# Design review: a nanobody against glyoxalase

The target is a glyoxalase, possibly a single domain of the full protein, and the binder is a 122-residue nanobody (VHH).

Target sequence: MKLTSEQVKQTVNQLGAQVLPDEHPAMPQLNSMFGEHTFFVDEMGLKVLEPTASPGADRQSGEVVSLADWGDSDLTRLMAHEPEPTGVIVVFEHVRH

Starting nanobody: QVQLVESGGGLVQAGGSLRLSCAASGSFFFIVQAGWYRQAPGKQRELVAVIKGFRSTKYADSVEGRSTISSDNAKNTVYLQLSSLKPEDTAVYYCNAKLLGYSDIGSTDDYWGQGTQVTVSS

Numbering runs sequentially along each chain, not by an antibody scheme. The site under review includes the target's G16–P25 loop, the A26–F34 helical stretch, the S73–R77 loop and neighbouring strands. All structures and binding outcomes here come from prediction, not experiment.

Each design is made from, and compared with, the best one so far, called the reference. The first reference is the starting nanobody, which the prediction cannot place reliably on the target.

## 1. K52I

K52I scores below the reference. It replaces a flexible, positive CDR2 side chain with a branched hydrocarbon. Neither version settles into a dependable pose, so contacts cannot explain the drop.

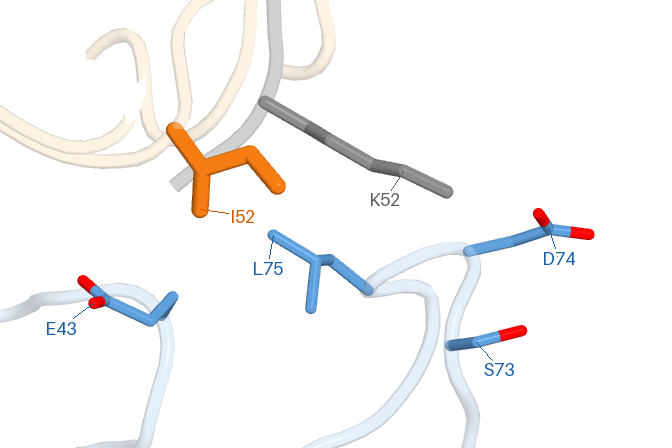
K52I near target E43, S73, D74 and L75, with the old side chain gray, the new one orange and target residues blue. Only one of the repeated predictions is pictured each time, with dashes for its possible hydrogen bonds; the description keeps to bonds found in a majority of the models.

## 2. G53I+F54Y

Predicted binding is weaker with G53I+F54Y. The pair adds bulk and a hydroxyl to CDR2 and removes a glycine's backbone freedom. Placement remains uncertain, and neither mutation can be singled out.

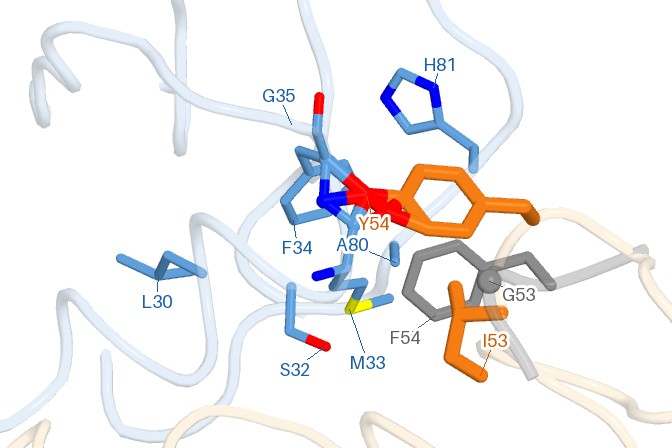
G53I+F54Y near target L30, M33, F34 and A80, with the old binder laid onto the new pose.

## 3. L100I

L100I, in CDR3, also scores below the reference. Isoleucine keeps leucine's size but branches closer to the backbone. With no reliable pose for either, the reason is unclear.

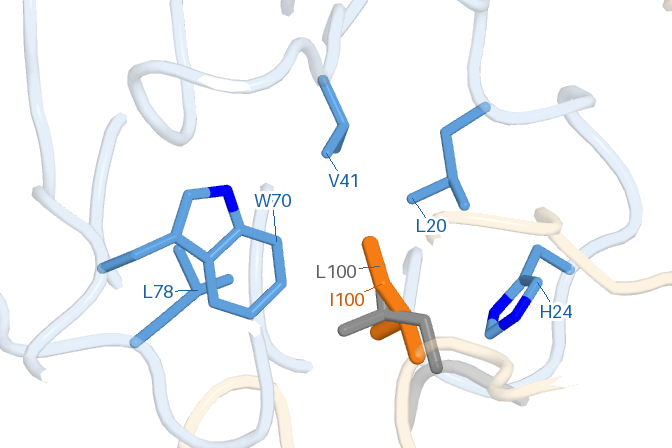
L100I with target L20, H24, V41, W70 and L78.

## 4. G53H+F54Q+I105V

G53H+F54Q+I105V scores about level with the reference. CDR2 becomes more polar and a CDR3 side chain shrinks, but no defined interface emerges. The mutations could be individually neutral or could offset one another. The starting nanobody stays the reference.

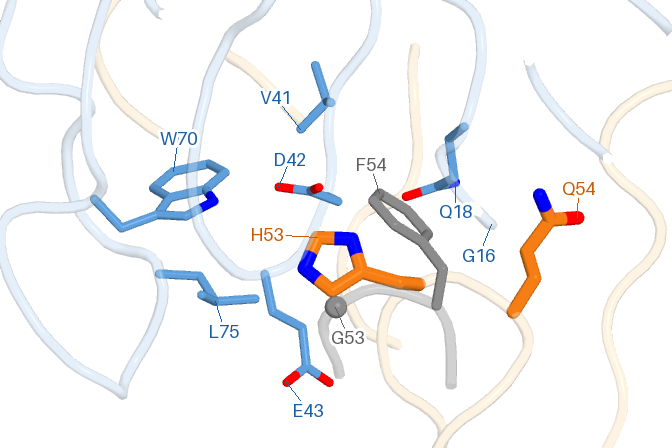
G53H+F54Q near target G16, Q18, E43 and W70.

## 5. Q33R

With Q33R, predicted binding is stronger, and the nanobody now takes a definite position. R33, in CDR1, lies against target D74 and forms a salt bridge with it. Glutamine is shorter and neutral, so the new charge pair plausibly anchors the pose. Q33R is carried forward as the reference.

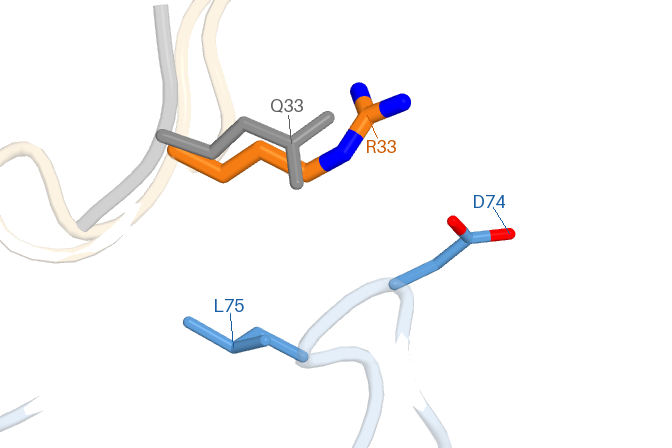
Q33R beside target D74 and L75.

## 6. G101V

G101V scores far below the reference. Binder G101, in CDR3, only grazes target H24 and A26, yet with valine the pose becomes unreliable. So slight a contact hardly explains the loss. The loop may need a backbone shape that glycine allows and valine resists.

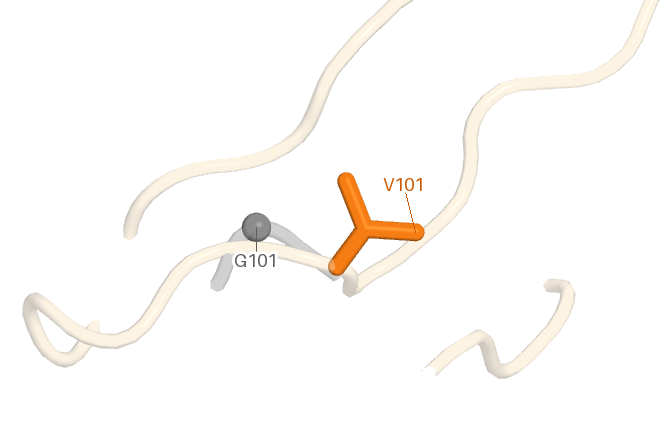
G101V laid onto the earlier design's pose, with no target residue close enough to draw.

## 7. K52Y+F54G+I105Q

Predicted binding is much weaker for K52Y+F54G+I105Q. In the reference, binder K52 hydrogen-bonds to the backbone of target S73 and rests on L75. Binder F54 meets target Q18, and binder I105 sits against target A26, Q29 and L30. The mutations remove a charge, delete a side chain and make a hydrophobic contact polar. The defined pose disappears, and any of these could be responsible.

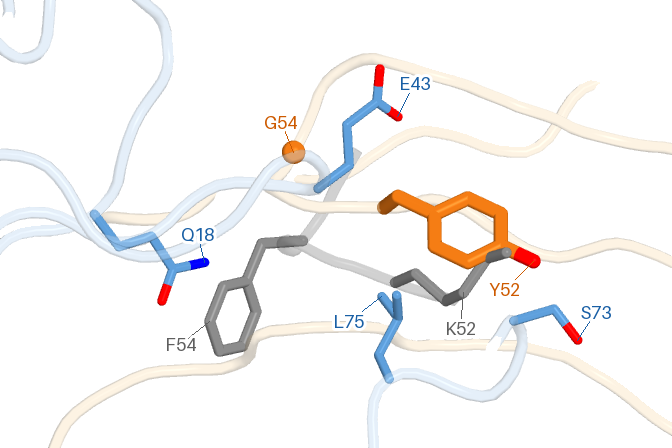
K52Y+F54G with target Q18, E43, S73 and L75.

## 8. F54Q+I105F

F54Q+I105F scores far above the reference. Binder Q54 keeps the contact with target Q18 and adds hydrogen bonds to the backbone of G16 and A17, which a phenyl ring cannot make. Where binder I105 met target A26, Q29 and L30, F105 reaches a hydrophobic pocket lined by L30, M33, F34, L46, L78 and A80.

An amide suits exposed backbone, and a large ring suits a nonpolar hollow. Both mutations plausibly help, though their shares are not separated. This design becomes the reference.

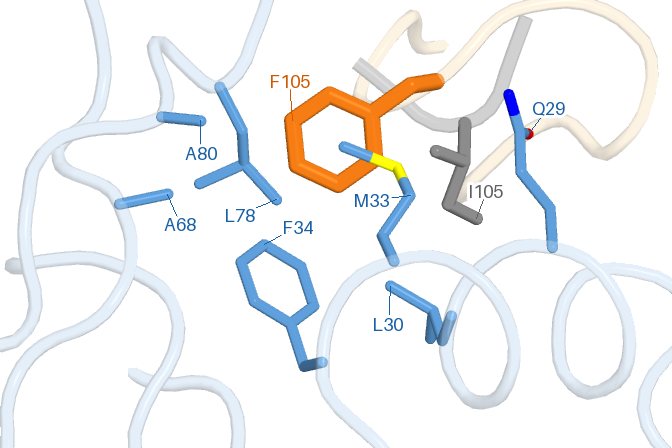
I105F among target Q29, L30, M33, F34, L78 and A80.

## 9. R33N+F105L

R33N+F105L falls far below the reference and can no longer be placed reliably. Asparagine cannot reproduce the salt bridge from binder R33 to target D74, and leucine offers the pocket around target F34 less surface than phenylalanine does. Two likely anchors change at once, so their costs cannot be told apart.

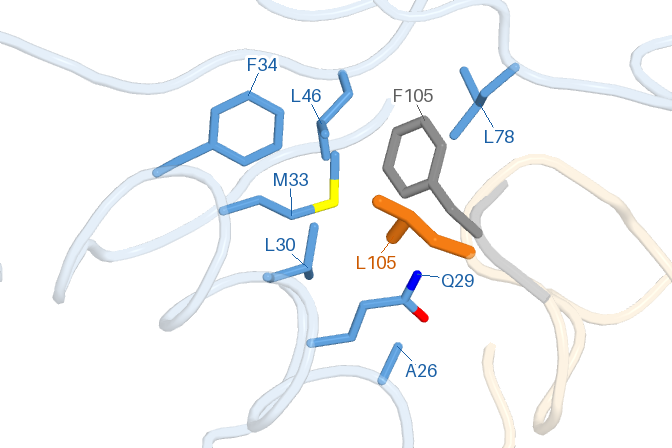
F105L with target L30, M33, F34, L46 and L78.

## 10. L100I

L100I, now on the improved reference, gives weaker predicted binding. Binder L100 rests against target L20, whereas I100 meets H24 instead. Hydrophobicity hardly changes, so shape is the likely cause: leucine's more distant branch seems better placed to reach target L20. The direction agrees with design 3.

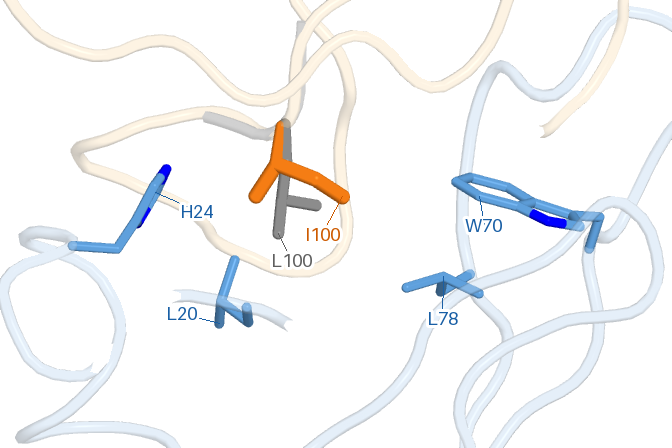
L100I with target L20, H24, W70 and L78.

## 11. K52I+K98V

K52I+K98V scores below the reference. Binder I52 keeps target L75 and picks up E43, but cannot make lysine's hydrogen bond to the S73 backbone. In CDR3, K98 lay against target D74, while V98 only brushes L75.

Elsewhere, binder R33 loses its salt bridge to target D74 and binder Q54 its bond to target G16. A new backbone hydrogen bond from binder F105 to target R77 does not make up for this. The lysines may help align the nanobody along this acidic loop.

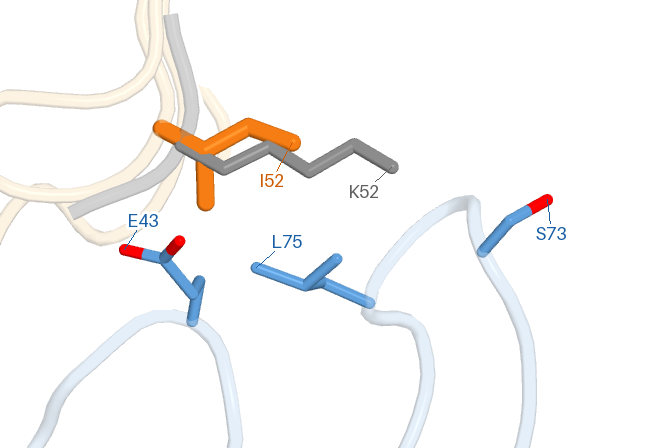
K52I beside target E43, S73 and L75.

## 12. L100R

Predicted binding is far weaker with L100R, and the pose becomes uncertain. A long, charged side chain replaces the leucine that met target L20, probably a poor match for that nonpolar surface. Together with the isoleucine results, this suggests that both shape and hydrophobicity matter at binder position 100.

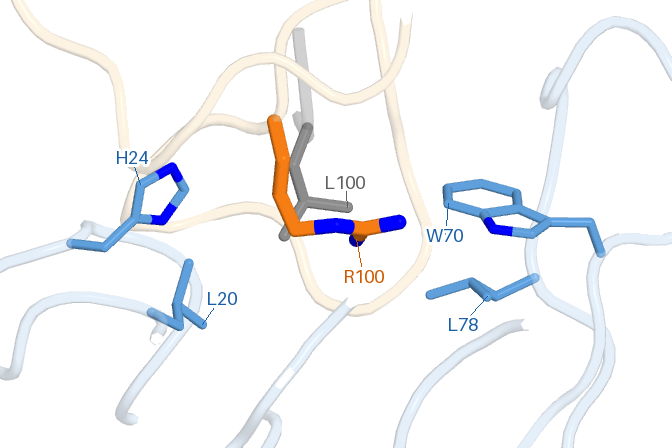
L100R laid onto the earlier design's pose, near target L20, H24, W70 and L78.

## 13. V32A+Y102M

V32A+Y102M scores well below the reference, a large drop. Binder V32, in CDR1, touches target W70 and L75, but the smaller alanine keeps only L75. In CDR3, Y102 covers target P25 and A26, while M102 meets H24 and P25.

CDR1 contacts also rearrange. Binder F28 loses target E23, binder F30 trades target V19 and P21 for W70, and binder F29 gains target H24. Shrinking V32 may unsettle the loop, but that mutation is not tested alone.

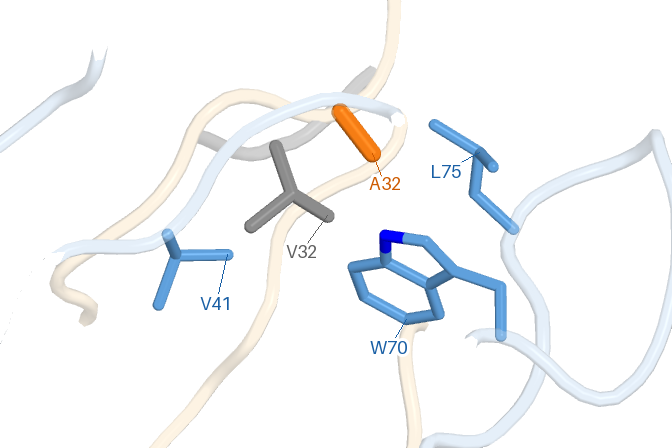
V32A with target V41, W70 and L75.

## 14. F105D+G106Q

For F105D+G106Q, predicted binding is much weaker and no dependable pose remains. Aspartate offers a charge to the hydrophobic pocket that held binder F105, where burial would be costly. Glutamine adds bulk where binder G106 makes a backbone-to-backbone hydrogen bond with target L78. The aspartate is the more obvious mismatch, though either could contribute.

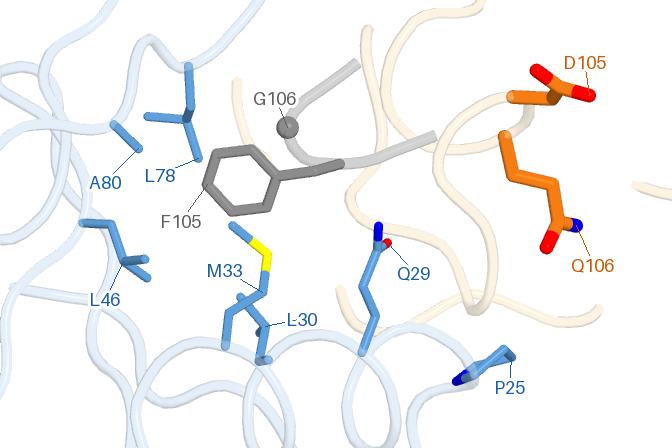
F105D+G106Q laid onto the earlier design's pose, near target L30, M33, L46, L78 and A80.

## 15. Q54F+G106D+T108V

Q54F+G106D+T108V lands far below the reference. Binder F54 spreads over target Q18, V41, D42 and E43 but gives up the hydrogen bonds to G16 and A17. Binder D106 keeps the backbone bond to target L78 and also leans on that residue. Binder V108 retains target W70 and T76, including the backbone pairing, but lacks the hydroxyl with which threonine bonds to the L75 and T76 backbone.

Binder L100 and F105 gain contacts, while binder F30, S56 and K98 lose some. Added packing apparently does not repay the lost hydrogen bonds, although no mutation is isolated.

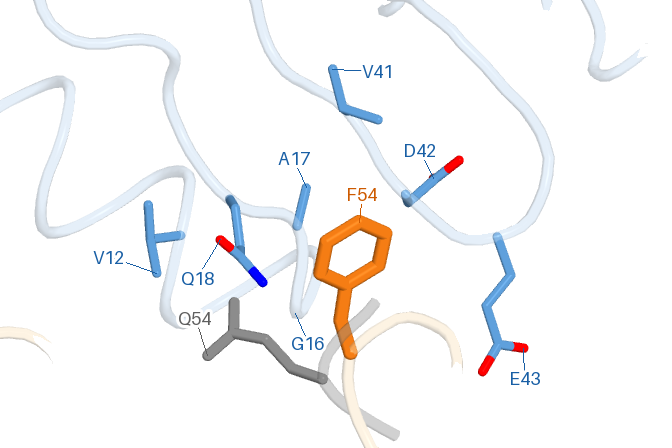
Q54F near target G16, A17, Q18, V41, D42 and E43.

## 16. S56G+L100I+Y102T

Predicted binding is far weaker with S56G+L100I+Y102T. In CDR2, S56 rested against target E43, which G56 now hydrogen-bonds through its backbone. Binder I100 again trades target L20 for H24, and binder T102 keeps target P25 but loses A26. Binder F28 gains target H24, while binder Q54 loses its bond to target G16. L100I is unfavorable alone, and the larger drop here suggests a further cost from the other mutations.

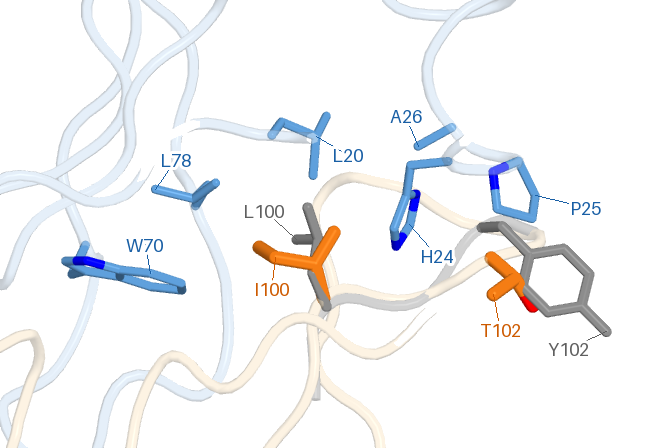
L100I+Y102T with target L20, H24, P25 and A26.

## 17. F29S+Y102E+S103T

F29S+Y102E+S103T scores above the reference. Neither F29 nor S29 in CDR1 holds a steady target contact. Binder E102 keeps target P25 but gives up A26, and binder T103 just reaches target Q29, where serine made no lasting contact.

These direct contacts explain little. Nearby, binder F28 gains packing and a backbone hydrogen bond with target H24, and binder F105 gains a backbone hydrogen bond to target R77. The loops may seat better, but no single mutation can take the credit. All three are kept.

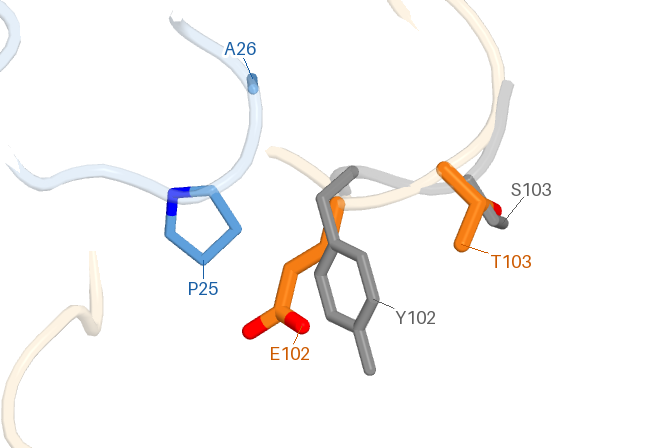
Y102E+S103T beside target P25 and A26.

## The resulting nanobody

Design 17 is the best overall. It carries F29S+Q33R+F54Q+Y102E+S103T+I105F, scores far above the starting nanobody and has a confidently predicted interface.

Final sequence: QVQLVESGGGLVQAGGSLRLSCAASGSFSFIVRAGWYRQAPGKQRELVAVIKGQRSTKYADSVEGRSTISSDNAKNTVYLQLSSLKPEDTAVYYCNAKLLGETDFGSTDDYWGQGTQVTVSS

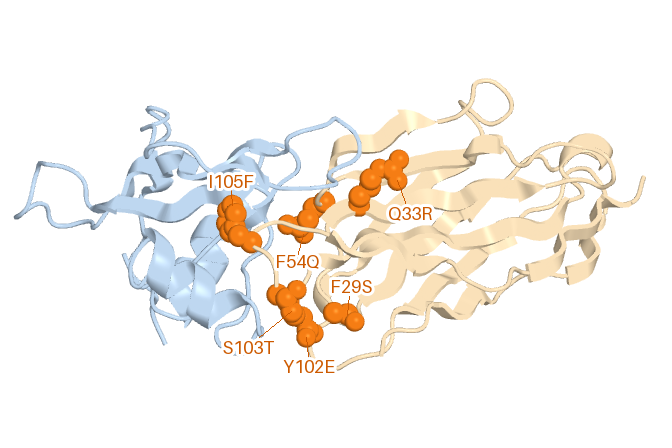
The whole final complex, with the target pale blue, the binder pale orange and the side chains that differ from the start as orange spheres.

## What this target wants

The predictions favor a positive charge beside target D74. Arginine at binder position 33 is the only improvement traced to a single mutation, and binder K52 and K98 meet the same loop. They also favor a large aromatic at binder position 105, in the pocket formed by target L30, M33, F34, L46, L78 and A80, and leucine at binder position 100, against target L20.

Exposed target backbone appears to want polar partners: binder Q54 for target G16 and A17, and binder T108 for target L75 and T76. Binder G106 pairs with the backbone of target L78. In CDR1, F28 and F30 cover the target's Q18–P25 stretch, though neither is mutated here, and V32 meets target W70. Binder position 102 does not appear to need an aromatic ring.

The predictions argue against isoleucine or arginine at binder position 100 and valine in place of binder G101. On the less direct evidence of combined mutations, they also disfavor shrinking binder V32, putting a smaller or charged residue in place of binder F105, and trading the hydrogen-bonding side chains at binder positions 52, 54 and 108 for hydrophobic ones.